# Reading the interface of a minibinder for prefoldin subunit beta

The starting design is an 88-residue minibinder modelled against a helix and a neighboring strand of archaeal prefoldin subunit beta.

Target: MDASTQLQETVQELQLIAQQAGSISNQIREMENTLILLGTHQDGNSLFKQSGGILVQVDDKVALVEELKEGLEKFQSHVQHLVEREKELRDLYETLVKKLEVSK

Starting design: GRVPLDEDGLIALIFAVQDPNDPDFDVELQIRLFERRAEEYGAEREERDDRIVYRFRERGLTISIVREEDGTTLYLQAPNAMIAIPLN

Folding the sequences together gives this model.
Amino acid sequence: MDASTQLQETVQELQLIAQQAGSISNQIREMENTLILLGTHQDGNSLFKQSGGILVQVDDKVALVEELKEGLEKFQSHVQHLVEREKELRDLYETLVKKLEVSK
Amino acid sequence: GRVPLDEDGLIALIFAVQDPNDPDFDVELQIRLFERRAEEYGAEREERDDRIVYRFRERGLTISIVREEDGTTLYLQAPNAMIAIPLN
């Protein structure tokens, strides 16, 4: 595979990673803001969660908070993996650009 | 500019409207105080036929004041959950 084709594939993967990181970062922010609201919930007030586009009444706030914290941890781990992959691809991009400049 | 709504400000804003045990509780005064604080934090206000909506876009929070025959309810909505707070 020549360096020009490798460069094109590297750029395409970087674009995909940026899209994935943006989507997951938005979900992380949403989950964090939801946890802050849940911290203000007083017993006796009705609590609902979003499920499949529908609000469903929640009887167990602790279970909902734990569910959100577990999801948050998984998304944060995935973002860290994407950051590491992005670094690898940026280094490869720089190498391929230099290779193409020398070959002229 | 406006003071950004940080986590402590959000907690203080929400707790200011949750005092259900005060026998002299004045719902209209509490709503006015909440509305003043929402404006100080730069919430976007929208009036609809059945409610007034305050949006805190940086936090993804929407607080709706809904007046019904049996009373006024605040709906506090975050992206993944909602709390309904009846005001007496």
């Amino acid at each position: 595979m020549d360096a020009s084709t490798q460069l094109q594939e590297t750029v395409q993967e970087l674009q995909l990673i940026a899209q994935q990181a943006g989507s997951i970062s938005n979900q992380i922010r949403e989950m964090e803001n939801t946890l802050i609201l849940l911290g203000t919930h007083q017993d006796g007030n009705s609590l609902f969660k979003q499920s499949g586009g529908i609000l469903v009444q929640v009887d167990d706030k602790v279970a909902l908070v734990e569910e959100l914290k577990e999801g948050l941890e998984k998304f944060q781990s995935h973002v860290q993996h994407l950051v590491e992959r992005e670094k690898e691809l940026r280094d490869l991009y720089e190498t391929l650009v230099k290779k193409l400049e020398v070959s002229k | 500019g406006r003071v950004p709504l940080d986590e402590d400000g959000l907690i203080a804003l929400i707790f200011a409207v949750q005092d259900p045990n005060d026998p002299d509780f004045d719902v209209e005064l509490q709503i006015r105080l909440f509305e003043r604080r929402a404006e100080e934090y730069g919430a976007e206000r929208e009036e609809r036929d059945d409610r007034i909506v305050y949006r805190f876009r940086e936090r993804g929070l929407t607080i709706s004041i809904v007046r019904e025959e049996d009373g006024t309810t605040l709906y506090l909505q975050a992206p993944n959950a909602m709390i309904a707070i009846p005001l007496n």

The binder's strand 5 lies alongside the target's strand, with N80, M82 and A84 making backbone hydrogen bonds to target Q50, F48 and S46. Its helix 1, strand 4 and nearby loops rest on the target helix from E30 to T40. Every structure and binding effect here is computed, and none has been measured.

Mutations are always in the binder. Each mutant is made from, and compared with, the best design so far, called the template.

## The edge strand and its surroundings

How does P to S at position 79 with A to S at position 81 rate: helpful, harmful or neutral? P79 packs on target E30, while A81 grazes target T34, L37, L38, F48 and K49.

The pair is predicted to hurt badly, and no reliable pose emerges. Serine may loosen a turn that proline stiffens, or bring a hydroxyl into largely nonpolar surroundings at 81.

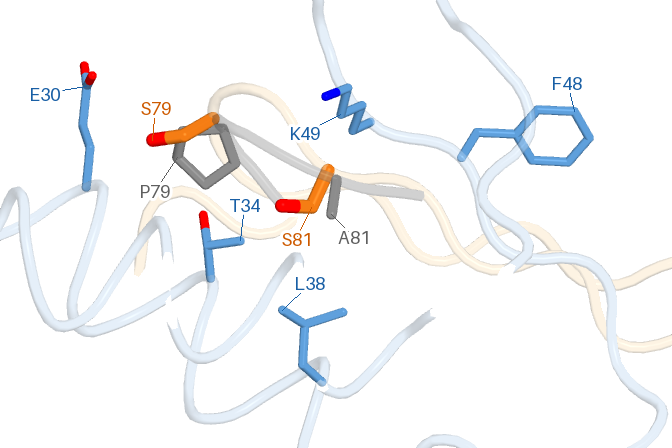
Serines 79 and 81 are laid onto the template's pose near target E30, T34 and L38, with old side chains gray, new ones orange and target residues blue. Dashes in these pictures mark polar contacts in a single prediction; the discussion ignores those that don't recur across predictions.

Is E to K at position 7 with R to E at position 59 an improvement? E7 packs on target I36, and R59 packs on target N33 and hydrogen bonds to it through both side chain and backbone.

No, it is a predicted step backward. K7 still touches target I36, but E59 keeps only the backbone bond. The lost arginine contacts are a plausible cause, though either charge reversal could contribute.

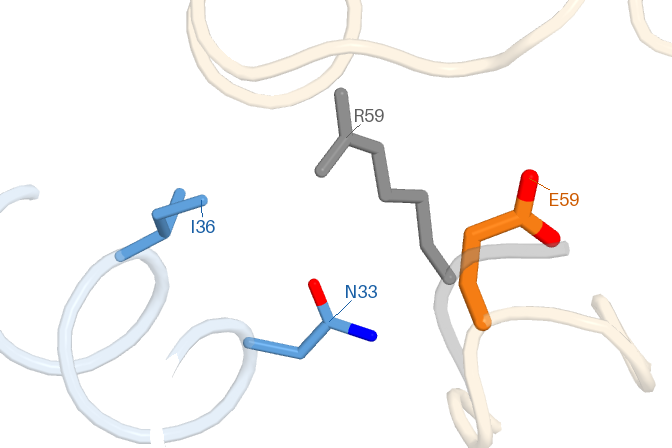
R to E at position 59 is shown with target N33 and I36.

After L to K at position 10 and E to L at position 58, how well does the design bind? L10 packs on target I36, and E58 only brushes target N33.

Probably far less well than before, and the model cannot place it with confidence. A charge may be unwelcome at the nonpolar contact of position 10, although the new leucine could also be responsible.

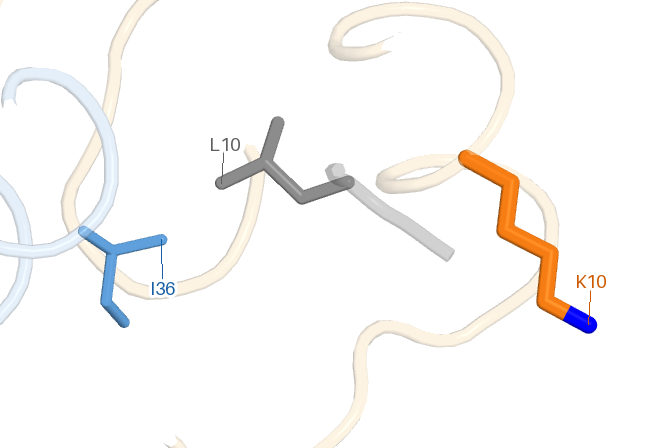
L to K at position 10 is laid onto the template's pose beside target I36.

Does Q to S at position 18 make a stronger or weaker binder? Q18 sits in a loop and packs on target Q42.

Neither, as predicted binding is on par with the template. The shorter serine hardly reaches target Q42, which suggests that this contact contributes little.

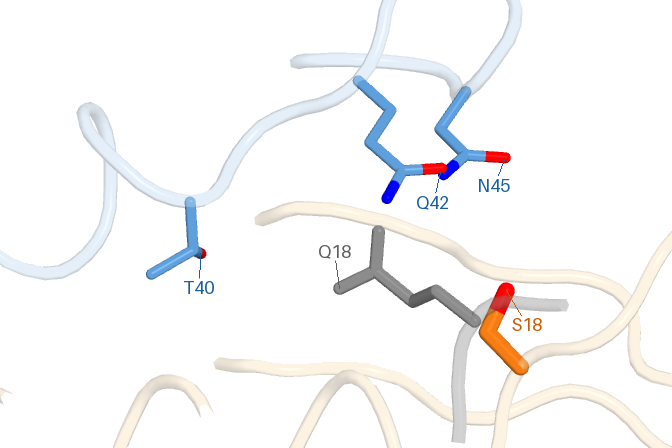
Q to S at position 18 appears with target T40, Q42 and N45.

Does the binder attach better after A to V at position 81 and M to L at position 82? A81 lightly touches the target around L38. M82 bonds to the backbone of target F48 and packs on target F48 and L55.

No, it is expected to attach less well. V81 packs on target T34, and L82 keeps target F48 but loses L55. Binder I83 gains target L47, yet A78 leaves target L37 and N80 loses its hydrogen bonds to target T34. The branched side chains may shift the neighboring turn.

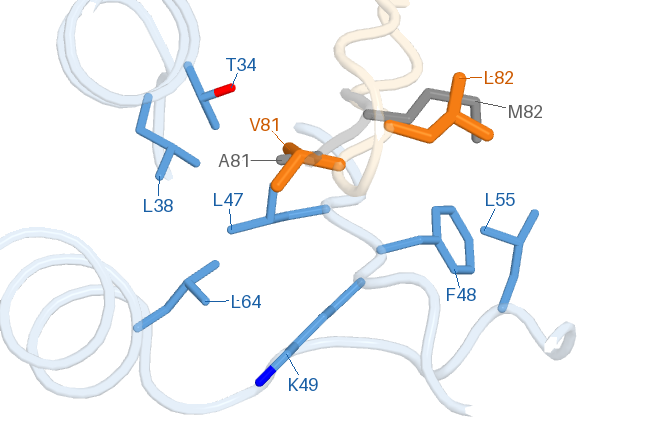
V81 and L82 are shown among target T34, L38, F48 and L55.

## Along the target helix

Is G to Q at position 60 an upgrade? G60, in strand 3, has only a glancing contact with target N33.

Yes, a predicted upgrade, and it becomes the template. Q60 hydrogen bonds to target N33 and packs on target R29 and E30. Binder L10, R59 and L61 gain packing on target T40, I36 and L37, respectively, while R59 stops packing on target N33. A long, neutral amide probably suits this polar patch, which glycine cannot reach into.

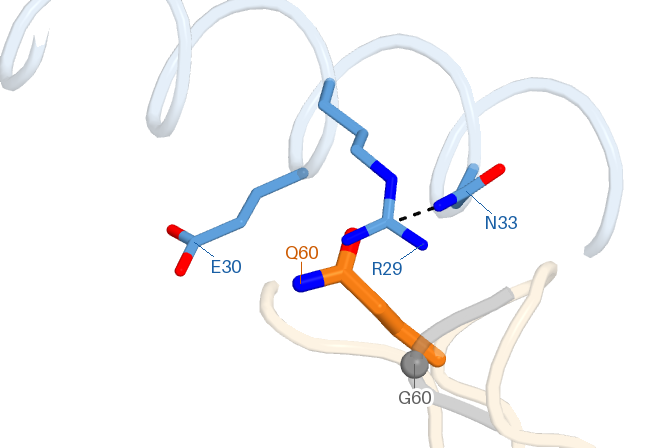
G to Q at position 60 is shown with target R29, E30 and N33.

Does E to F at position 7 with I to V at position 83 help, hurt or do neither? E7 packs on target I36, and I83 on target L37 and H41.

The prediction is that it hurts. F7 finds no lasting contact, while V83 keeps both partners. Binder F15 gains target H41, but L10 and I14 lose target T40, and R59 loses a hydrogen bond to target N33. Helix 1 seems to sit differently, and either mutation could be the cause.

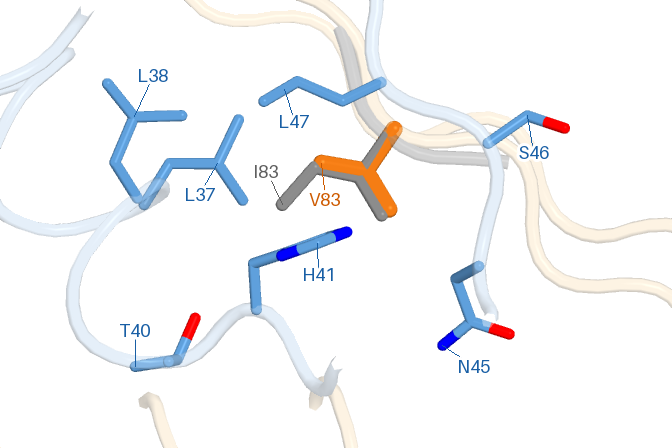
I to V at position 83 appears with target L37, L38 and H41.

Would L to I at position 61 with N to Y at position 80 improve on the template? L61 packs on target L37. N80 packs on and hydrogen bonds to target T34, and pairs with the backbone of target Q50.

Yes, an improvement is predicted, and both mutations are carried forward. Y80 keeps the backbone bonds, packs on target E30, M31, T34 and L68, and trades the side-chain bond to target T34 for one to E30. I61 only skims target N33 and L37, and binder R59 packs on target N33 again. The tyrosine is the likelier contributor, since its ring covers nonpolar surface while its hydroxyl can meet a carboxylate.

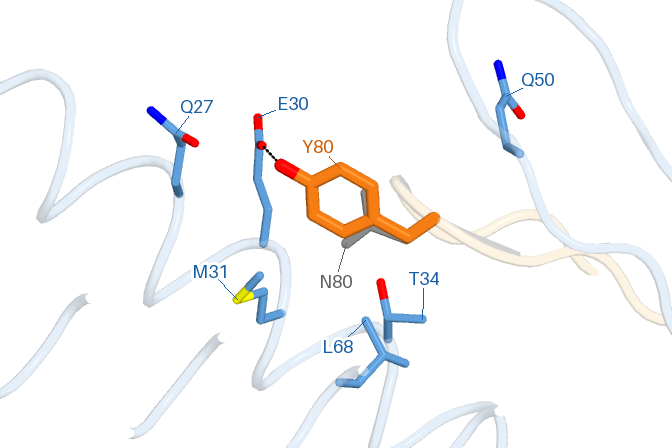
N to Y at position 80 is shown with target E30, M31, T34 and L68.

## Strands 4 and 5

How well does the design bind after M to L at position 82 and I to Y at position 83? M82 packs on target F48 and L55, and I83 on target L37 and H41.

Probably much less well, with no trustworthy pose. An earlier mutant containing L82 still docked, so suspicion falls on the tyrosine, which may be too bulky to fit beside the target helix.

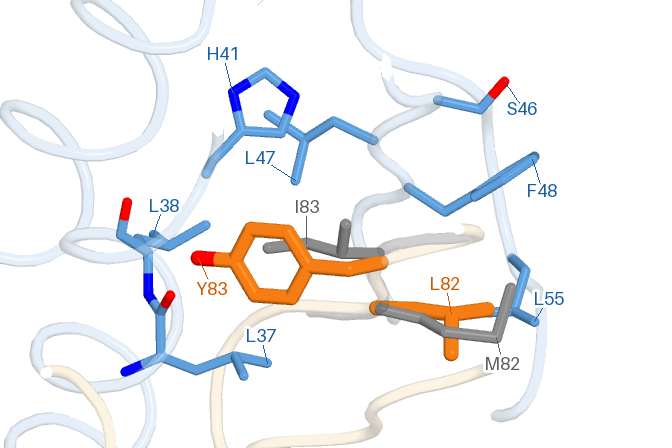
L82 and Y83 are laid onto the template's pose near target L37, H41, F48 and L55.

Is the mutant with I to L at position 61 and Q to M at position 77 stronger or weaker? I61 skims target N33 and L37, and Q77 hydrogen bonds to target Q50.

Neither, with predicted strength about level. L61 regains target L37, and M77 exchanges the hydrogen bond for packing on target L55. Binder Q60 gains packing on target R29 and E30, while I11 loses target T40 and R59 its packing on target N33. These trades may cancel, and the result hints that isoleucine at 61 is dispensable.

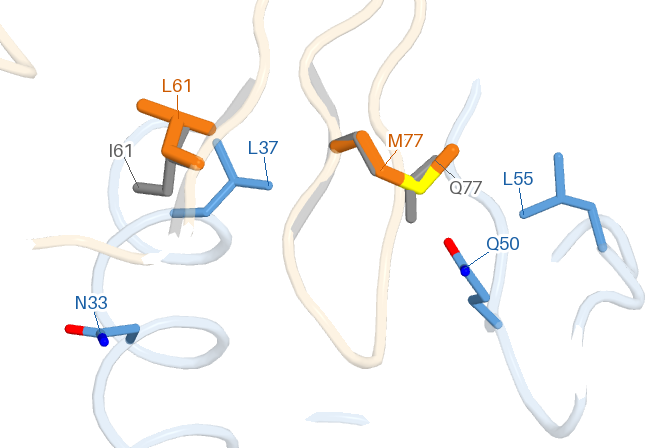
L61 and M77 appear with target N33, L37, Q50 and L55.

Does Q to E at position 77 make the binder attach better? Again the starting point is Q77's hydrogen bond to target Q50.

No, it is expected to attach about as before. E77 keeps the bond, presumably because glutamate has a similar reach and can also accept a hydrogen from an amide.

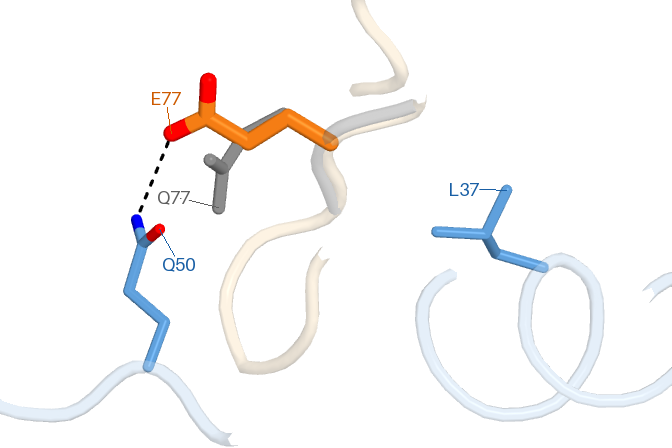
Q to E at position 77 is shown with target L37 and Q50.

Is L to Q at position 76 with P to L at position 79 an upgrade? L76 packs on target L37, and P79 on target E30.

No, it is a large predicted downgrade, and the binding mode becomes uncertain. Glutamine puts a polar group at a leucine-to-leucine contact, and losing proline may relax the turn. The two effects cannot be separated here.

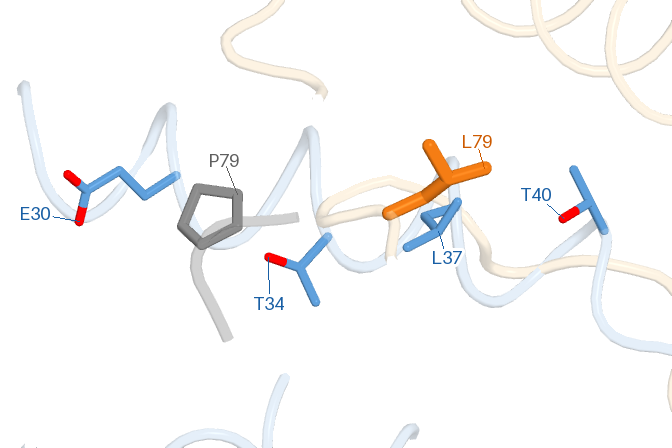
P to L at position 79 is laid onto the template's pose near target E30 and T34.

Is A to R at position 81 helpful, harmful or neutral? In the current template, A81 packs on target L38.

It is very harmful in the prediction, leaving no dependable pose. Because this mutation comes alone, the loss belongs to position 81. A long, charged side chain probably has no room where alanine's methyl group meets the target.

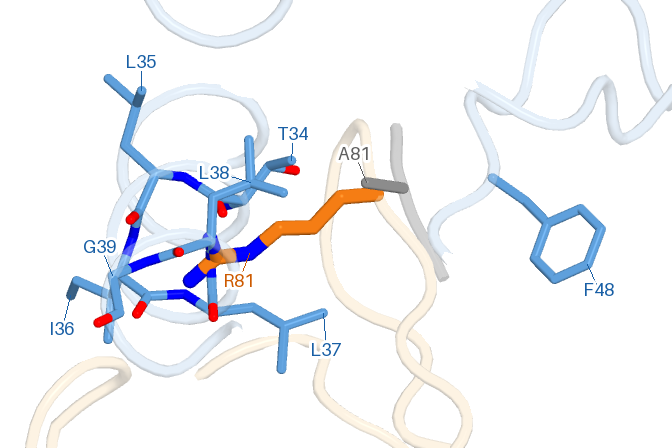
A to R at position 81 is laid onto the template's pose among target T34, L37, L38 and F48.

## Helix 1 and the contacts across from it

Does I to V at position 14 improve on the template? I14, in helix 1, packs on target T40.

No, the two are predicted to be roughly equal. V14 still packs on target T40, and binder Q60 picks up target R29. The extra carbon of isoleucine appears unnecessary.

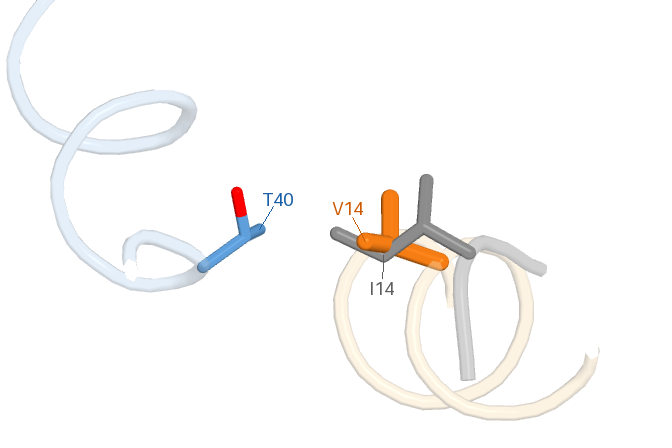
I to V at position 14 is shown beside target T40.

After A to P at position 81 and I to L at position 85, how does binding compare? A81 packs on target L38, and I85 on target N45.

It is probably far weaker, and the model settles on no clear pose. Proline lacks a backbone NH and restricts the chain, so it could distort the start of strand 5. A role for L85 cannot be excluded.

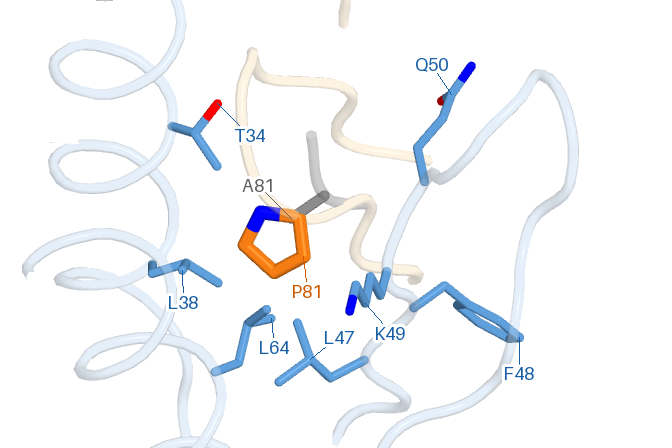
A to P at position 81 is laid onto the template's pose near target L38, F48 and Q50.

Do L to A at position 10 and I to A at position 11 give a stronger or weaker binder? L10 packs on target L37 and T40, and I11 on target T40.

Neither, since predicted binding stays about the same. A10 merely grazes target I36 and T40, and A11 grazes target T40. Bulk here seems optional, so the earlier loss with K10 more likely reflects its charge or the accompanying mutation.

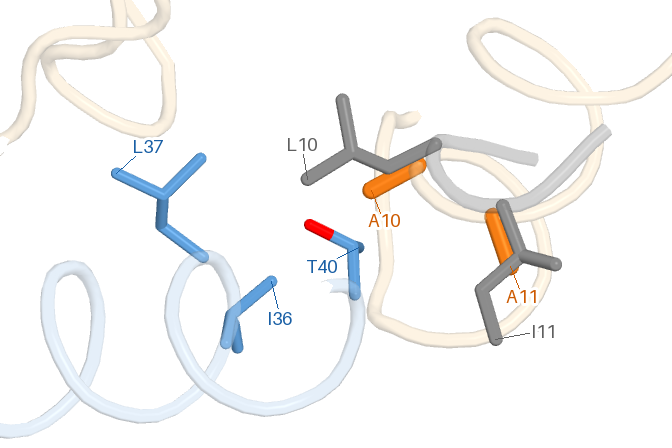
The alanines at positions 10 and 11 appear with target I36, L37 and T40.

Does the binder attach better with I to S at position 11 and A to L at position 16? I11 packs on target T40, while A16 has no consistent contact with the target.

Yes, it is predicted to attach better, and this mutant becomes the template. S11 hardly touches target T40, and L16 stays off the target. Binder E7 gains target G39, while Q18 loses a hydrogen bond to target N45. These contacts do not explain the gain, though helix 1 may settle differently within the binder.

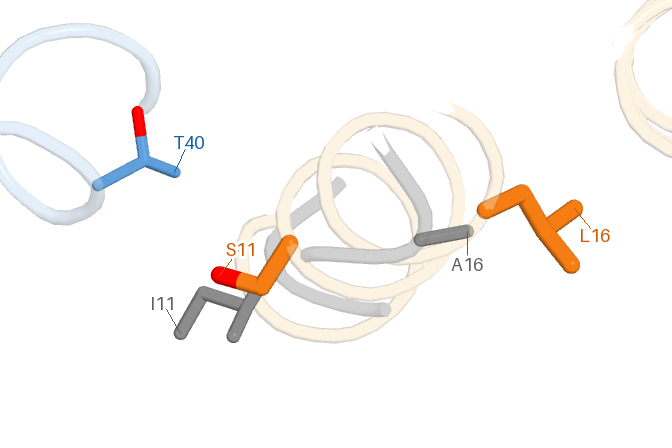
S11 and L16 are shown with target T40.

Is Q to K at position 60 with P to L at position 79 an upgrade? Q60 hydrogen bonds to target N33, and P79 packs on target E30.

No, the computed result is a steep downgrade. K60 gives up target N33 for a salt bridge with target E30, and both K60 and L79 pack on that glutamate. Binder E7 moves from target G39 to I36, Q18 bonds to target Q42, and Y80 loses its hydrogen bond to target E30. Lysine may compete with the tyrosine, or the turn may suffer without proline.

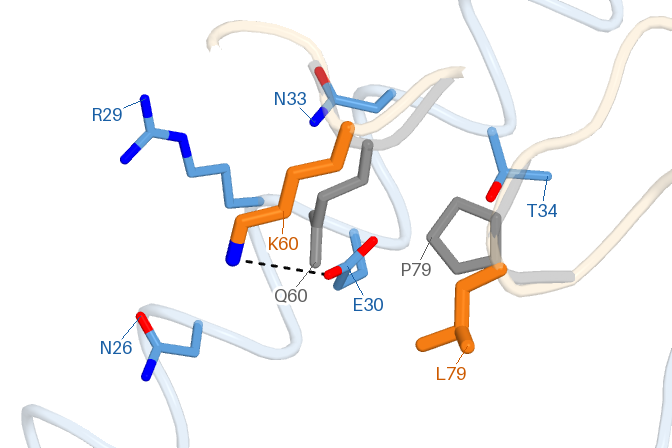
K60 and L79 appear with target R29, E30, N33 and T34.

## The interface as a whole

The best design carries I to S at position 11, A to L at position 16, G to Q at position 60, L to I at position 61 and N to Y at position 80. Its predicted binding is far better than that of the start, and its interface is modelled with confidence.

Final design: GRVPLDEDGLSALIFLVQDPNDPDFDVELQIRLFERRAEEYGAEREERDDRIVYRFRERQITISIVREEDGTTLYLQAPYAMIAIPLN

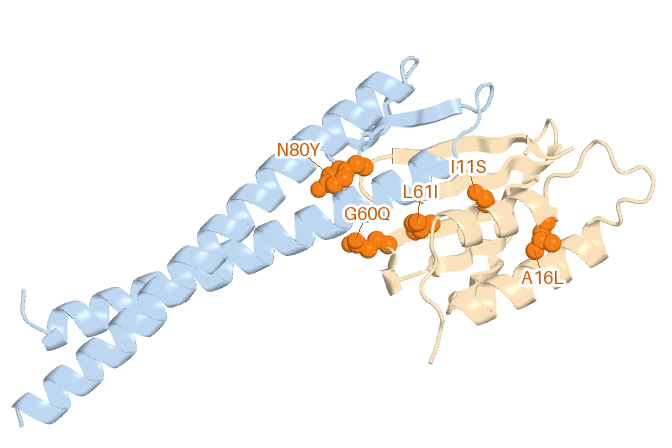
The whole final complex has the target pale blue and the binder pale orange, with side chains that differ from the start as orange spheres.

The predictions favor a binder that pairs its backbone with target S46, F48 and Q50 and covers the adjacent helix. Binder positions 76 to 85 carry most of this interface. The favored arrangement has nonpolar L76, A78 and I83 against target L37, a small alanine at 81 against target L38, and a long, flexible M82 over target F48 and L55. Tyrosine at 80 spans target E30, M31, T34 and L68, while the polar side chains of R59 and Q60 engage target N33.

There is latitude at binder positions 61 and 77, and smaller side chains are tolerated at 10, 11, 14 and 18. The clearest thing to avoid is a large, charged residue at 81. Every mutant that replaces A81, P79, M82 or I83 is predicted to bind less well, as are those with lysine at 10 or 60, glutamate at 59 or glutamine at 76. Apart from arginine at 81, however, all these warnings come from paired mutations, so the individual blame remains uncertain.